User: A tryptophan on one of the target's helices touches both helix 2 and helix 4 of this minibinder. The target is an N-acetyltransferase domain-containing protein from Olsenella, possibly just one domain of it.

Target sequence: MAEILPMTEADLEAKARLHVRCWHETYEGLVPQAWLDENITYGRMLARQRRIGWERVLLAWDRGVPVGFASWEDEARAWAGRRGVSEVSSIYLLRSHQGRGVGRALMEAALERCAHESVALLVLAGNDRAIGFYEHLGFSLTGRSVADEPLTELEMLR

Starting binder: MTEAEKAERFLDDLEAFVDAIFNGTSSPMDPRDALDAIFFLMGTDEVIDPRSPEFRRQFDETLARLRAMSPEELAEAVAGAQIEAALG

The two are predicted to dock like this:
């Protein structure tokens, strides 16, 4: 079973590589391939992670190899229009480690760290596997969407 | 509004956000989303303090470049920045 640990500065490069792999696997067929290829690169993900920090990031490790990550915000971002709500802002696994309880372990660990009992997330419309995963973990679609012209994201709340 | 008009509005909102940083005032934009979009549009892998004069100079140069684009080019650039911010 994968071990869930807080990210440290020493994990920056490994996390950036994991981020690139996870996004290419997750969003293949859901966002334009050219956009993924041009923008979801090691250099960009590393620079972004350095800028935002790592104190609210968890990594899932399988025998010393990072296989997934999650991040949260104690106060949900402005898209939520909600007070007293935390947000799970990222949760991603390599395809090889899906369906093995790692995603549940990551989500449970992130939820435990959230400041608020009520937690929101956004999921890309059409990502039915992720929606099903979140429903299994106690999230429900609220019926609210955040329409961004190239993408539509759906709000889920727990 | 057209996509280009929406994109110009977004640039105005980002400019107001950056002005608010430097004036010590508030902005309705979430700083986490605003900074993701700004760094995407600047196209830099550098870590730059958003309160520094260097950030302001690079941001101003980026805005000038974006506002000189055709309406279609601008709409595409802004949509790209919004994808990263939305998925991040």
């Amino acid at each position: 079973m994968a071990e869930i640990l807080p990210m440290t500065e020493a994990d920056l490069e490994a996390k950036a590589r994991l981020h690139v792999r996870c996004w290419h696997e997750t969003y293949e067929g859901l966002v334009p391939q050219a956009w993924l290829d041009e923008n979801i690169t090691y250099g960009r993900m590393l620079a972004r992670q350095r800028r935002i920090g790592w104190e609210r990031v968890l990594l899932a490790w399988d025998r010393g190899v990072p296989v997934g990550f999650a991040s949260w915000e104690d106060e949900a971002r402005a898209w939520a229009g909600r007070r007293g709500v935390s947000e799970v802002s990222s949760i991603y696994l390599l395809r090889s480690h899906q369906g093995r309880g790692v995603g549940r372990a990551l989500m449970e660990a992130a939820l435990e760290r959230c400041a608020h009992e009520s937690v929101a997330l956004l999921v890309l419309a059409g990502n039915d596997r992720a929606i099903g995963f979140y429903e299994h973990l106690g999230f429900s679609l609220t019926g609210r969407s955040v329409a961004d012209e190239p993408l539509t994201e759906l709000e889920m709340l727990r | 509004m057209t996509e280009a008009e929406k994109a110009e509005r977004f640039l105005d909102d980002l400019e107001a956000f950056v002005d608010a940083i430097f004036n010590g005032t508030s902005s309705p934009m979430d700083p986490r989303d605003a900074l993701d979009a700004i760094f995407f549009l600047m196209g830099t892998d550098e870590v730059i303090d958003p309160r520094s004069p260097e950030f302001r100079r690079q941001f101003d140069e980026t805005l000038a470049r974006l506002r000189a684009m055709s309406p279609e080019e601008l709409a595409e650039a802004v949509a790209g920045a919004q994808i990263e911010a939305a998925l991040g």

What surrounds that tryptophan?

Reply: It is the target's Trp35, met by the binder's Phe40, Gly80, Ile83 and Glu84. Binder Leu87 lies against target Trp23, Tyr27 and Leu151. Elsewhere, binder Arg32 pairs with target Glu73, while binder Asp33 and Asp36 pair with target arginines. All structures and shifts in binding here come from computation, with no measurement behind them.

User: What does Gln82Leu do in the binder's helix 4?

Reply: Predicted affinity is higher, making this the current lead. Gln82 has no lasting contact with the target, and leucine only grazes target Glu149. Binder Glu84 also loses its salt bridge to target Arg44, so the contacts do not explain the gain.

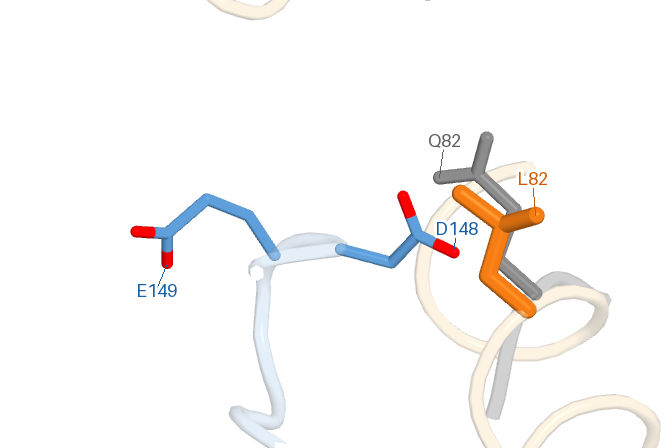
Gln82Leu near target Asp148 and Glu149, with the old side chain gray, the new one orange and target residues blue. The close-ups each come from a single predicted structure, whose polar contacts are dashed; only those that persist from model to model count as bonds in the text.

User: And Ala75Arg, in the same helix?

Reply: It scores level with the current lead and is not kept. Neither side chain settles against the target, so the added charge apparently finds no partner.

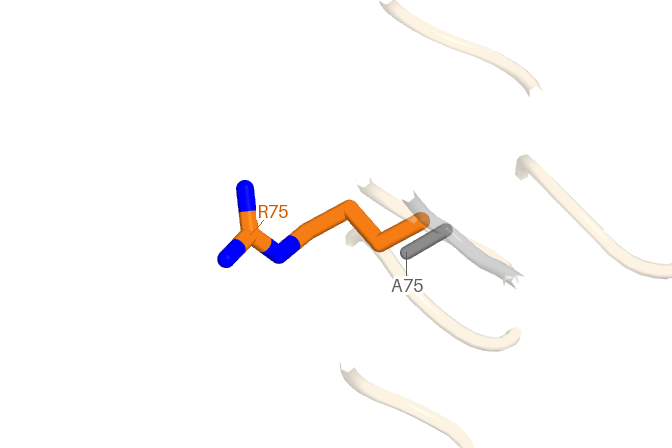
Ala75Arg, with no target residue near enough to draw.

User: What about Gly80Tyr, also in helix 4?

Reply: This variant scores far above the current lead and replaces it. Glycine offers only a backbone hydrogen bond to target Trp35, whereas tyrosine rests against target Pro32, Trp35, Pro150 and Leu151. Covering that nonpolar patch with a ring plausibly explains the gain, although binder Ile83 and Leu87 give up some packing there. New hydrogen bonds involving binder Asp45 and Ala85 may contribute.

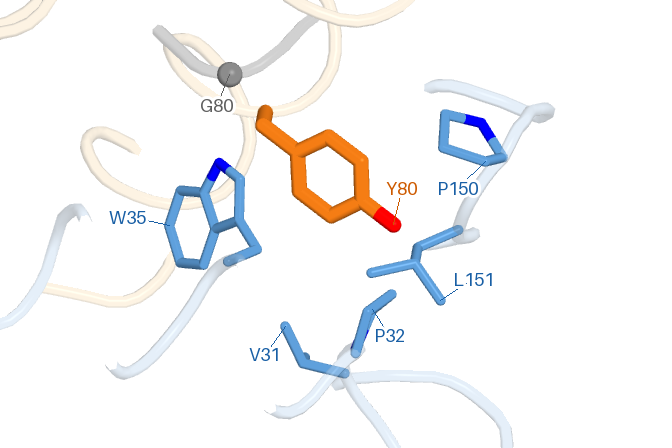
Gly80Tyr with target Val31, Pro32, Trp35, Pro150 and Leu151.

User: How does Leu87Met fare near the end of that helix?

Reply: Predicted affinity is about the same, so leucine stays. Methionine loses target Tyr27 but retains Trp23, Leu122, Leu124, Glu153 and the backbone hydrogen bond to Tyr92. This pocket seems to accept either flexible, nonpolar side chain.

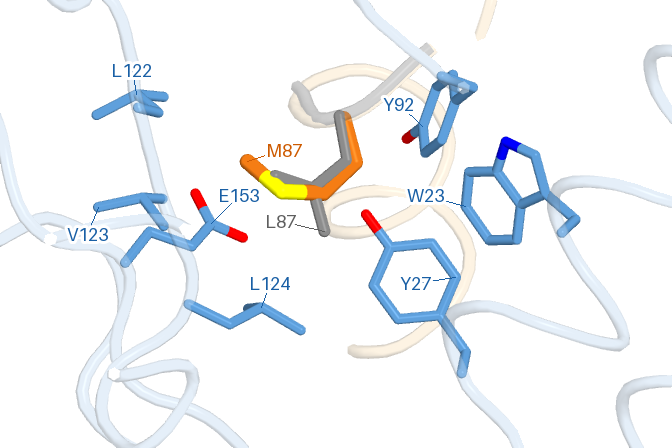
Leu87Met among target residues including Trp23, Tyr27, Tyr92 and Leu122.

User: What happens with Asp30Leu, in the loop before helix 2?

Reply: Predicted affinity is far lower. Asp30 touches target Ala78 and hydrogen-bonds to its backbone, while leucine, with no polar group on its side chain, comes away from the target. Binder Arg32 also loses its packing against target Glu73 and its bonds to the backbone of Glu75 and Ala76. The aspartate probably helps position this whole stretch.

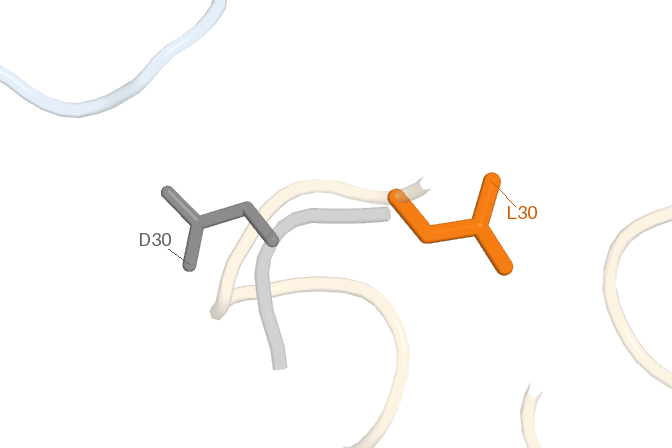
Asp30Leu, with the old binder laid onto the new pose and no target residue close enough to draw.

User: Suppose Arg32Phe/Asp45Lys/Glu46Ser/Leu87Phe come together?

Reply: The combination scores far below the current lead. Its position on the target is too uncertain to describe new contacts. The edits replace Arg32, which pairs with target Glu73, and Leu87, which sits by target Trp23 and Tyr27. They also make the loop at Asp45 and Glu46 more positive near target Arg44 and Arg51. Any of these could hurt, and this variant cannot separate them.

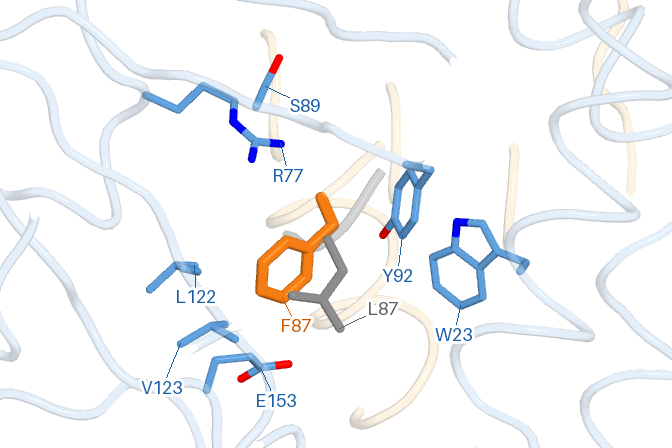
Leu87Phe, with the variant laid onto the earlier design's pose, near target Trp23, Tyr92, Leu122 and Glu153.

User: What about Arg32Trp alone, in helix 2?

Reply: Predicted affinity ends up much lower. Arginine forms a salt bridge with target Glu73, hydrogen-bonds to the backbone of Glu75 and Ala76, and lies along Arg77. Tryptophan merely brushes target Arg51. Binder Asp30 also lets go of target Ala78, suggesting that residues 30 and 32 support each other.

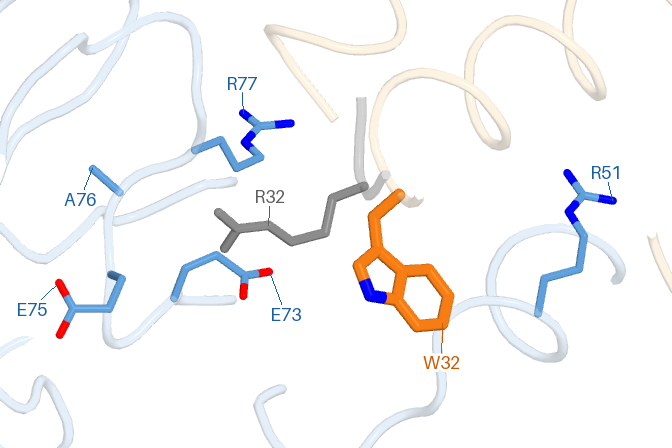
Arg32Trp with target Arg51, Glu73, Glu75, Ala76 and Arg77.

User: And Ala86Glu in helix 4?

Reply: It scores about even with the current lead, and Ala86 remains. The backbone hydrogen bond to target Arg77 persists, and glutamate reaches target Leu122 and Glu153. The added packing may be offset by bringing two negative charges together.

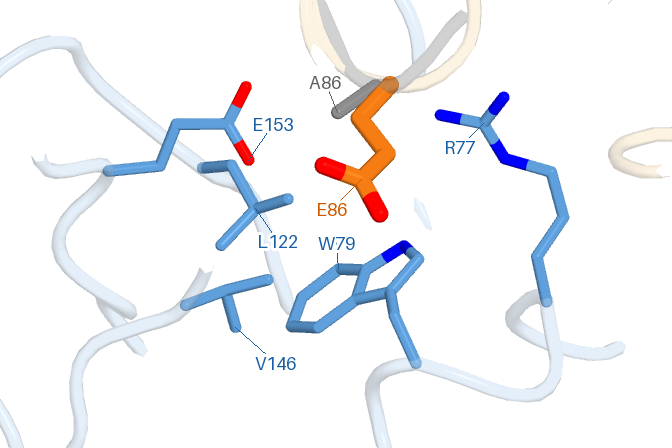
Ala86Glu near target Arg77, Leu122 and Glu153.

User: What does Glu3Asn do in helix 1?

Reply: Predicted affinity is essentially unchanged, so the edit is dropped. Both side chains touch target Glu149. Removing a negative charge beside another might be expected to help, but any repulsion here appears unimportant.

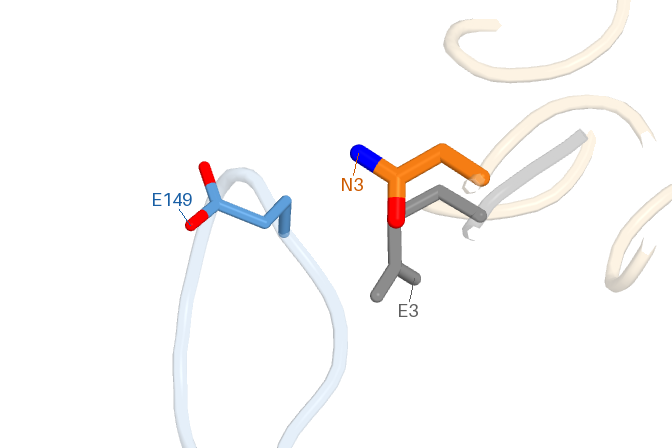
Glu3Asn beside target Glu149.

User: And Glu3Leu?

Reply: This too scores alongside the current lead and is left out. Leucine still touches target Glu149, and binder Ala86 picks up a contact with target Glu153. Position 3 seems indifferent among these charged, polar and nonpolar options.

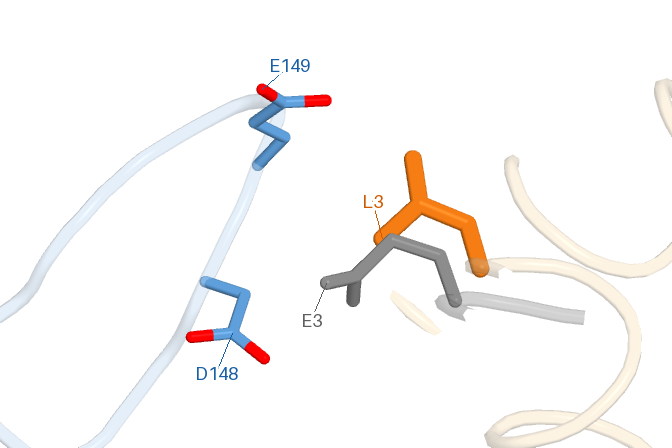
Glu3Leu near target Asp148 and Glu149.

User: How does Arg32Ile compare?

Reply: It falls far below the current lead in predicted affinity. Isoleucine holds none of arginine's contacts, and binder Asp30 again parts from target Ala78, while binder Asp33 loses its packing against target Arg77. With tryptophan and isoleucine faring alike, the likely requirement is arginine's combination of reach, charge and hydrogen-bond donors.

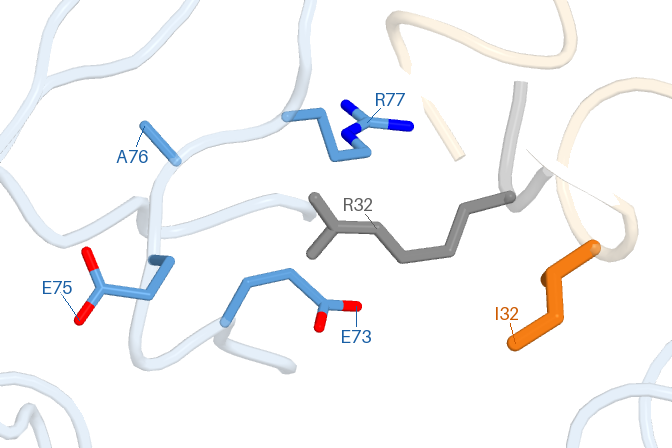
Arg32Ile with target Glu73, Glu75, Ala76 and Arg77.

User: What comes of Phe22His/Asp45Leu/Tyr80Gly/Glu84Phe?

Reply: Predicted affinity is higher, and with all four edits this becomes the current lead. Glu84 touches target Trp23 and Trp35 and pairs with Arg48, whereas Phe84 nestles among target Ile40, Met45, Arg44 and Arg48, whose long side chains can flank a ring. In the loop, Leu45 trades a hydrogen bond to target Arg44's backbone for contact with Ala47, while keeping Gly43. Residue 22 in helix 1 stays off the interface.

Restoring Gly80 gives up the tyrosine's packing, but binder Ile83 now meets target Trp23 and Trp35. The new nonpolar contacts may more than compensate, though no single edit can be credited.

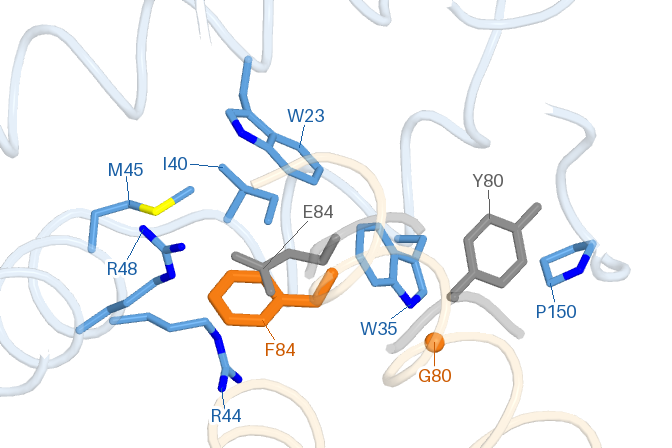
Glu84Phe and Tyr80Gly with target Trp23, Trp35, Ile40, Arg44, Met45, Arg48 and Pro150.

User: What about Gly88His, at the binder's C-terminus?

Reply: There is no real change in predicted affinity, so glycine stays. Histidine keeps the backbone hydrogen bonds to target His19 and Trp23 and adds bonds to Arg48 and Arg77, while binder Ile83 loses target Trp23. Extra hydrogen bonds need not pay, perhaps because they replace bonds to water.

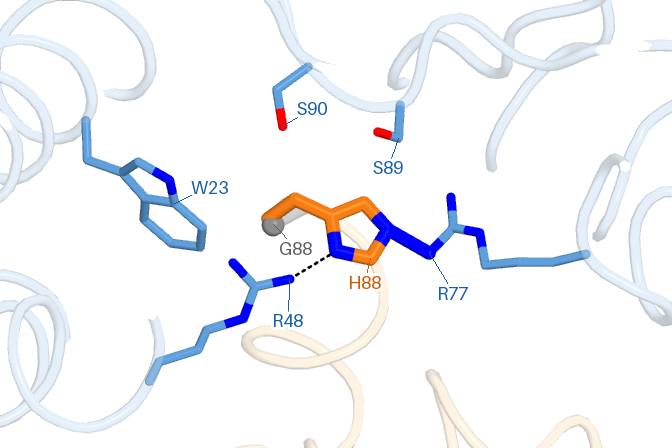
Gly88His near target Trp23, Arg48, Arg77, Ser89 and Ser90.

User: And Arg32Phe by itself?

Reply: It scores below the current lead. Phenylalanine only skims target Arg77, giving up the salt bridge to Glu73 and the bond to Glu75's backbone. Once more, binder Asp30 separates from target Ala78. This fits a spot that needs polar partners more than nonpolar bulk.

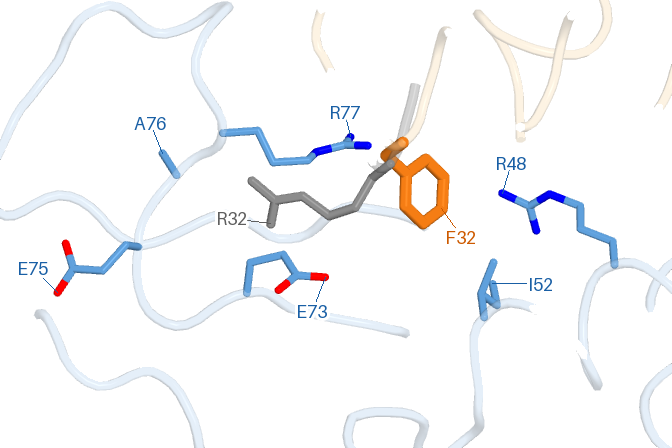
Arg32Phe with target residues including Glu73, Glu75, Ala76 and Arg77.

User: How does Glu3Ala/Asp30Asn/Gly80Ala/Ile83Phe do?

Reply: Predicted affinity is far lower. In helix 4, Ala80 leans on target Trp35, and Phe83 exchanges target Pro150 for Val31 and Leu124. Ala3 sits clear of the target. Asn30 loses the backbone bond to target Ala78, and binder Arg32 sheds its packing on that loop and Glu73, along with its bond to Glu75. The resemblance to Asp30Leu makes residue 30 a suspect, but the edit is not isolated.

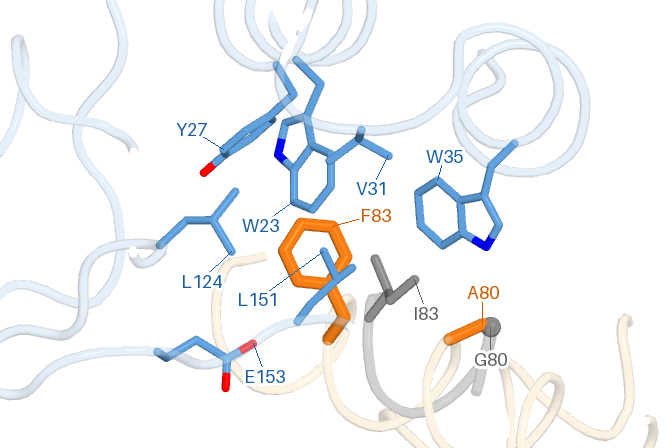
Ile83Phe and Gly80Ala among target residues including Trp23, Val31, Trp35, Leu124 and Leu151.

User: What about Asp36Asn/Leu82Val/Phe84Val/Gly88Ser?

Reply: The variant lands well below the current lead, with much lower predicted affinity. In helix 2, Asp36's salt bridges to target Arg48 and Arg51 give way to a hydrogen bond with Arg51. Val84 touches target Trp35 instead of the pocket at Ile40 and Met45. Ser88 keeps the backbone bond to target His19 but not Trp23, and Val82 meets target Asp148. Lost charge pairing and lost packing could both contribute.

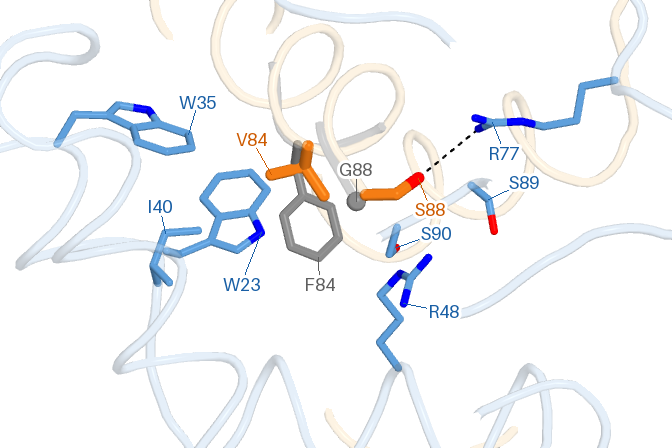
Gly88Ser and Phe84Val near target Trp23, Trp35, Ile40, Arg48 and Arg77.

User: And Glu3Ile/Leu45Ile/Ala79Leu/Leu87Val?

Reply: Together they score far below the current lead. Val87 retains target Trp23 and the backbone bond to Tyr92 but loses Tyr27 and Leu151. Ile45 loses target Ala47, and Ile3 just grazes target Pro150. Leu79 adds target Leu151 to its Pro150 contact, while binder Ile83 slips off Trp35 and Pro150. Valine may be too short and Leu79 may crowd the patch, but their effects cannot be separated.

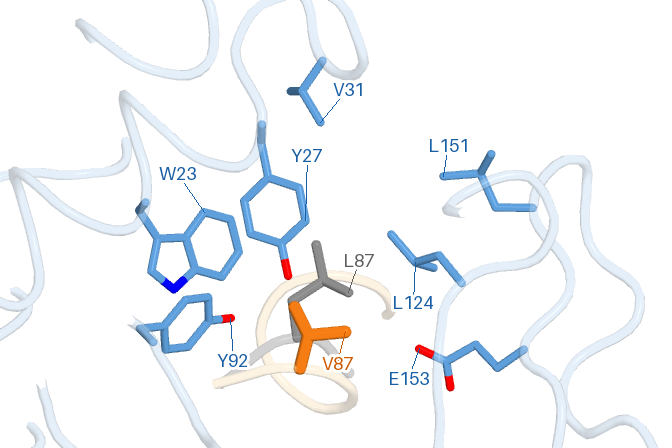
Leu87Val among target residues including Trp23, Tyr27, Tyr92 and Leu151.

User: Which design is best overall, and what does this target want?

Reply: The best carries Phe22His/Asp45Leu/Gln82Leu/Glu84Phe, with position 80 back at glycine. Its predicted affinity is far higher than the starting binder's, and its interface is modelled with confidence.

Final binder: MTEAEKAERFLDDLEAFVDAIHNGTSSPMDPRDALDAIFFLMGTLEVIDPRSPEFRRQFDETLARLRAMSPEELAEAVAGALIFAALG

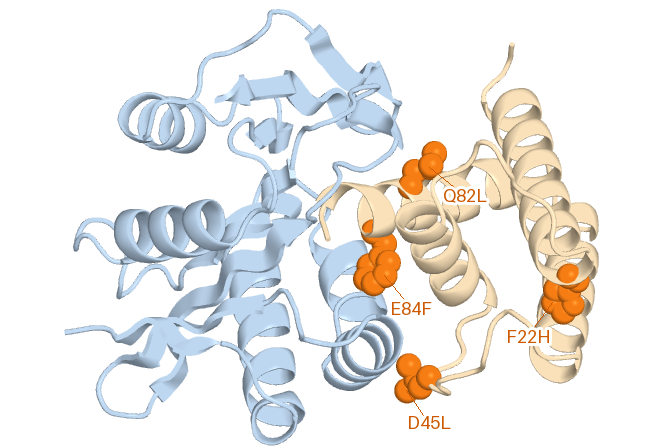
The whole final complex, with the target pale blue, the binder pale orange and side chains that differ from the start as orange spheres.

The predictions favor keeping a polar anchor, with binder Arg32 at target Glu73 and binder Asp30 at the backbone of target Ala78. Binder Asp33 and Asp36 supply negative charge to target Arg77, Arg48 and Arg51, though neither is edited alone.

They also favor nonpolar coverage around the target's Trp23 and Trp35, provided by binder Phe40, Ile83 and a leucine or methionine at 87. Tyr80 helps greatly alongside Glu84, but the best design uses Gly80, with Phe84 by target Ile40 and Met45 and Leu45 by target Ala47. Tyr80 and Phe84 together remain untested.

The clearest things to avoid are nonpolar replacements at binder positions 30 and 32. Shortening residues 84 or 87 to valine is suspect, on evidence from combined edits only. The single edits at positions 3, 75, 86 and 88 bring no predicted gain, even where they add contacts.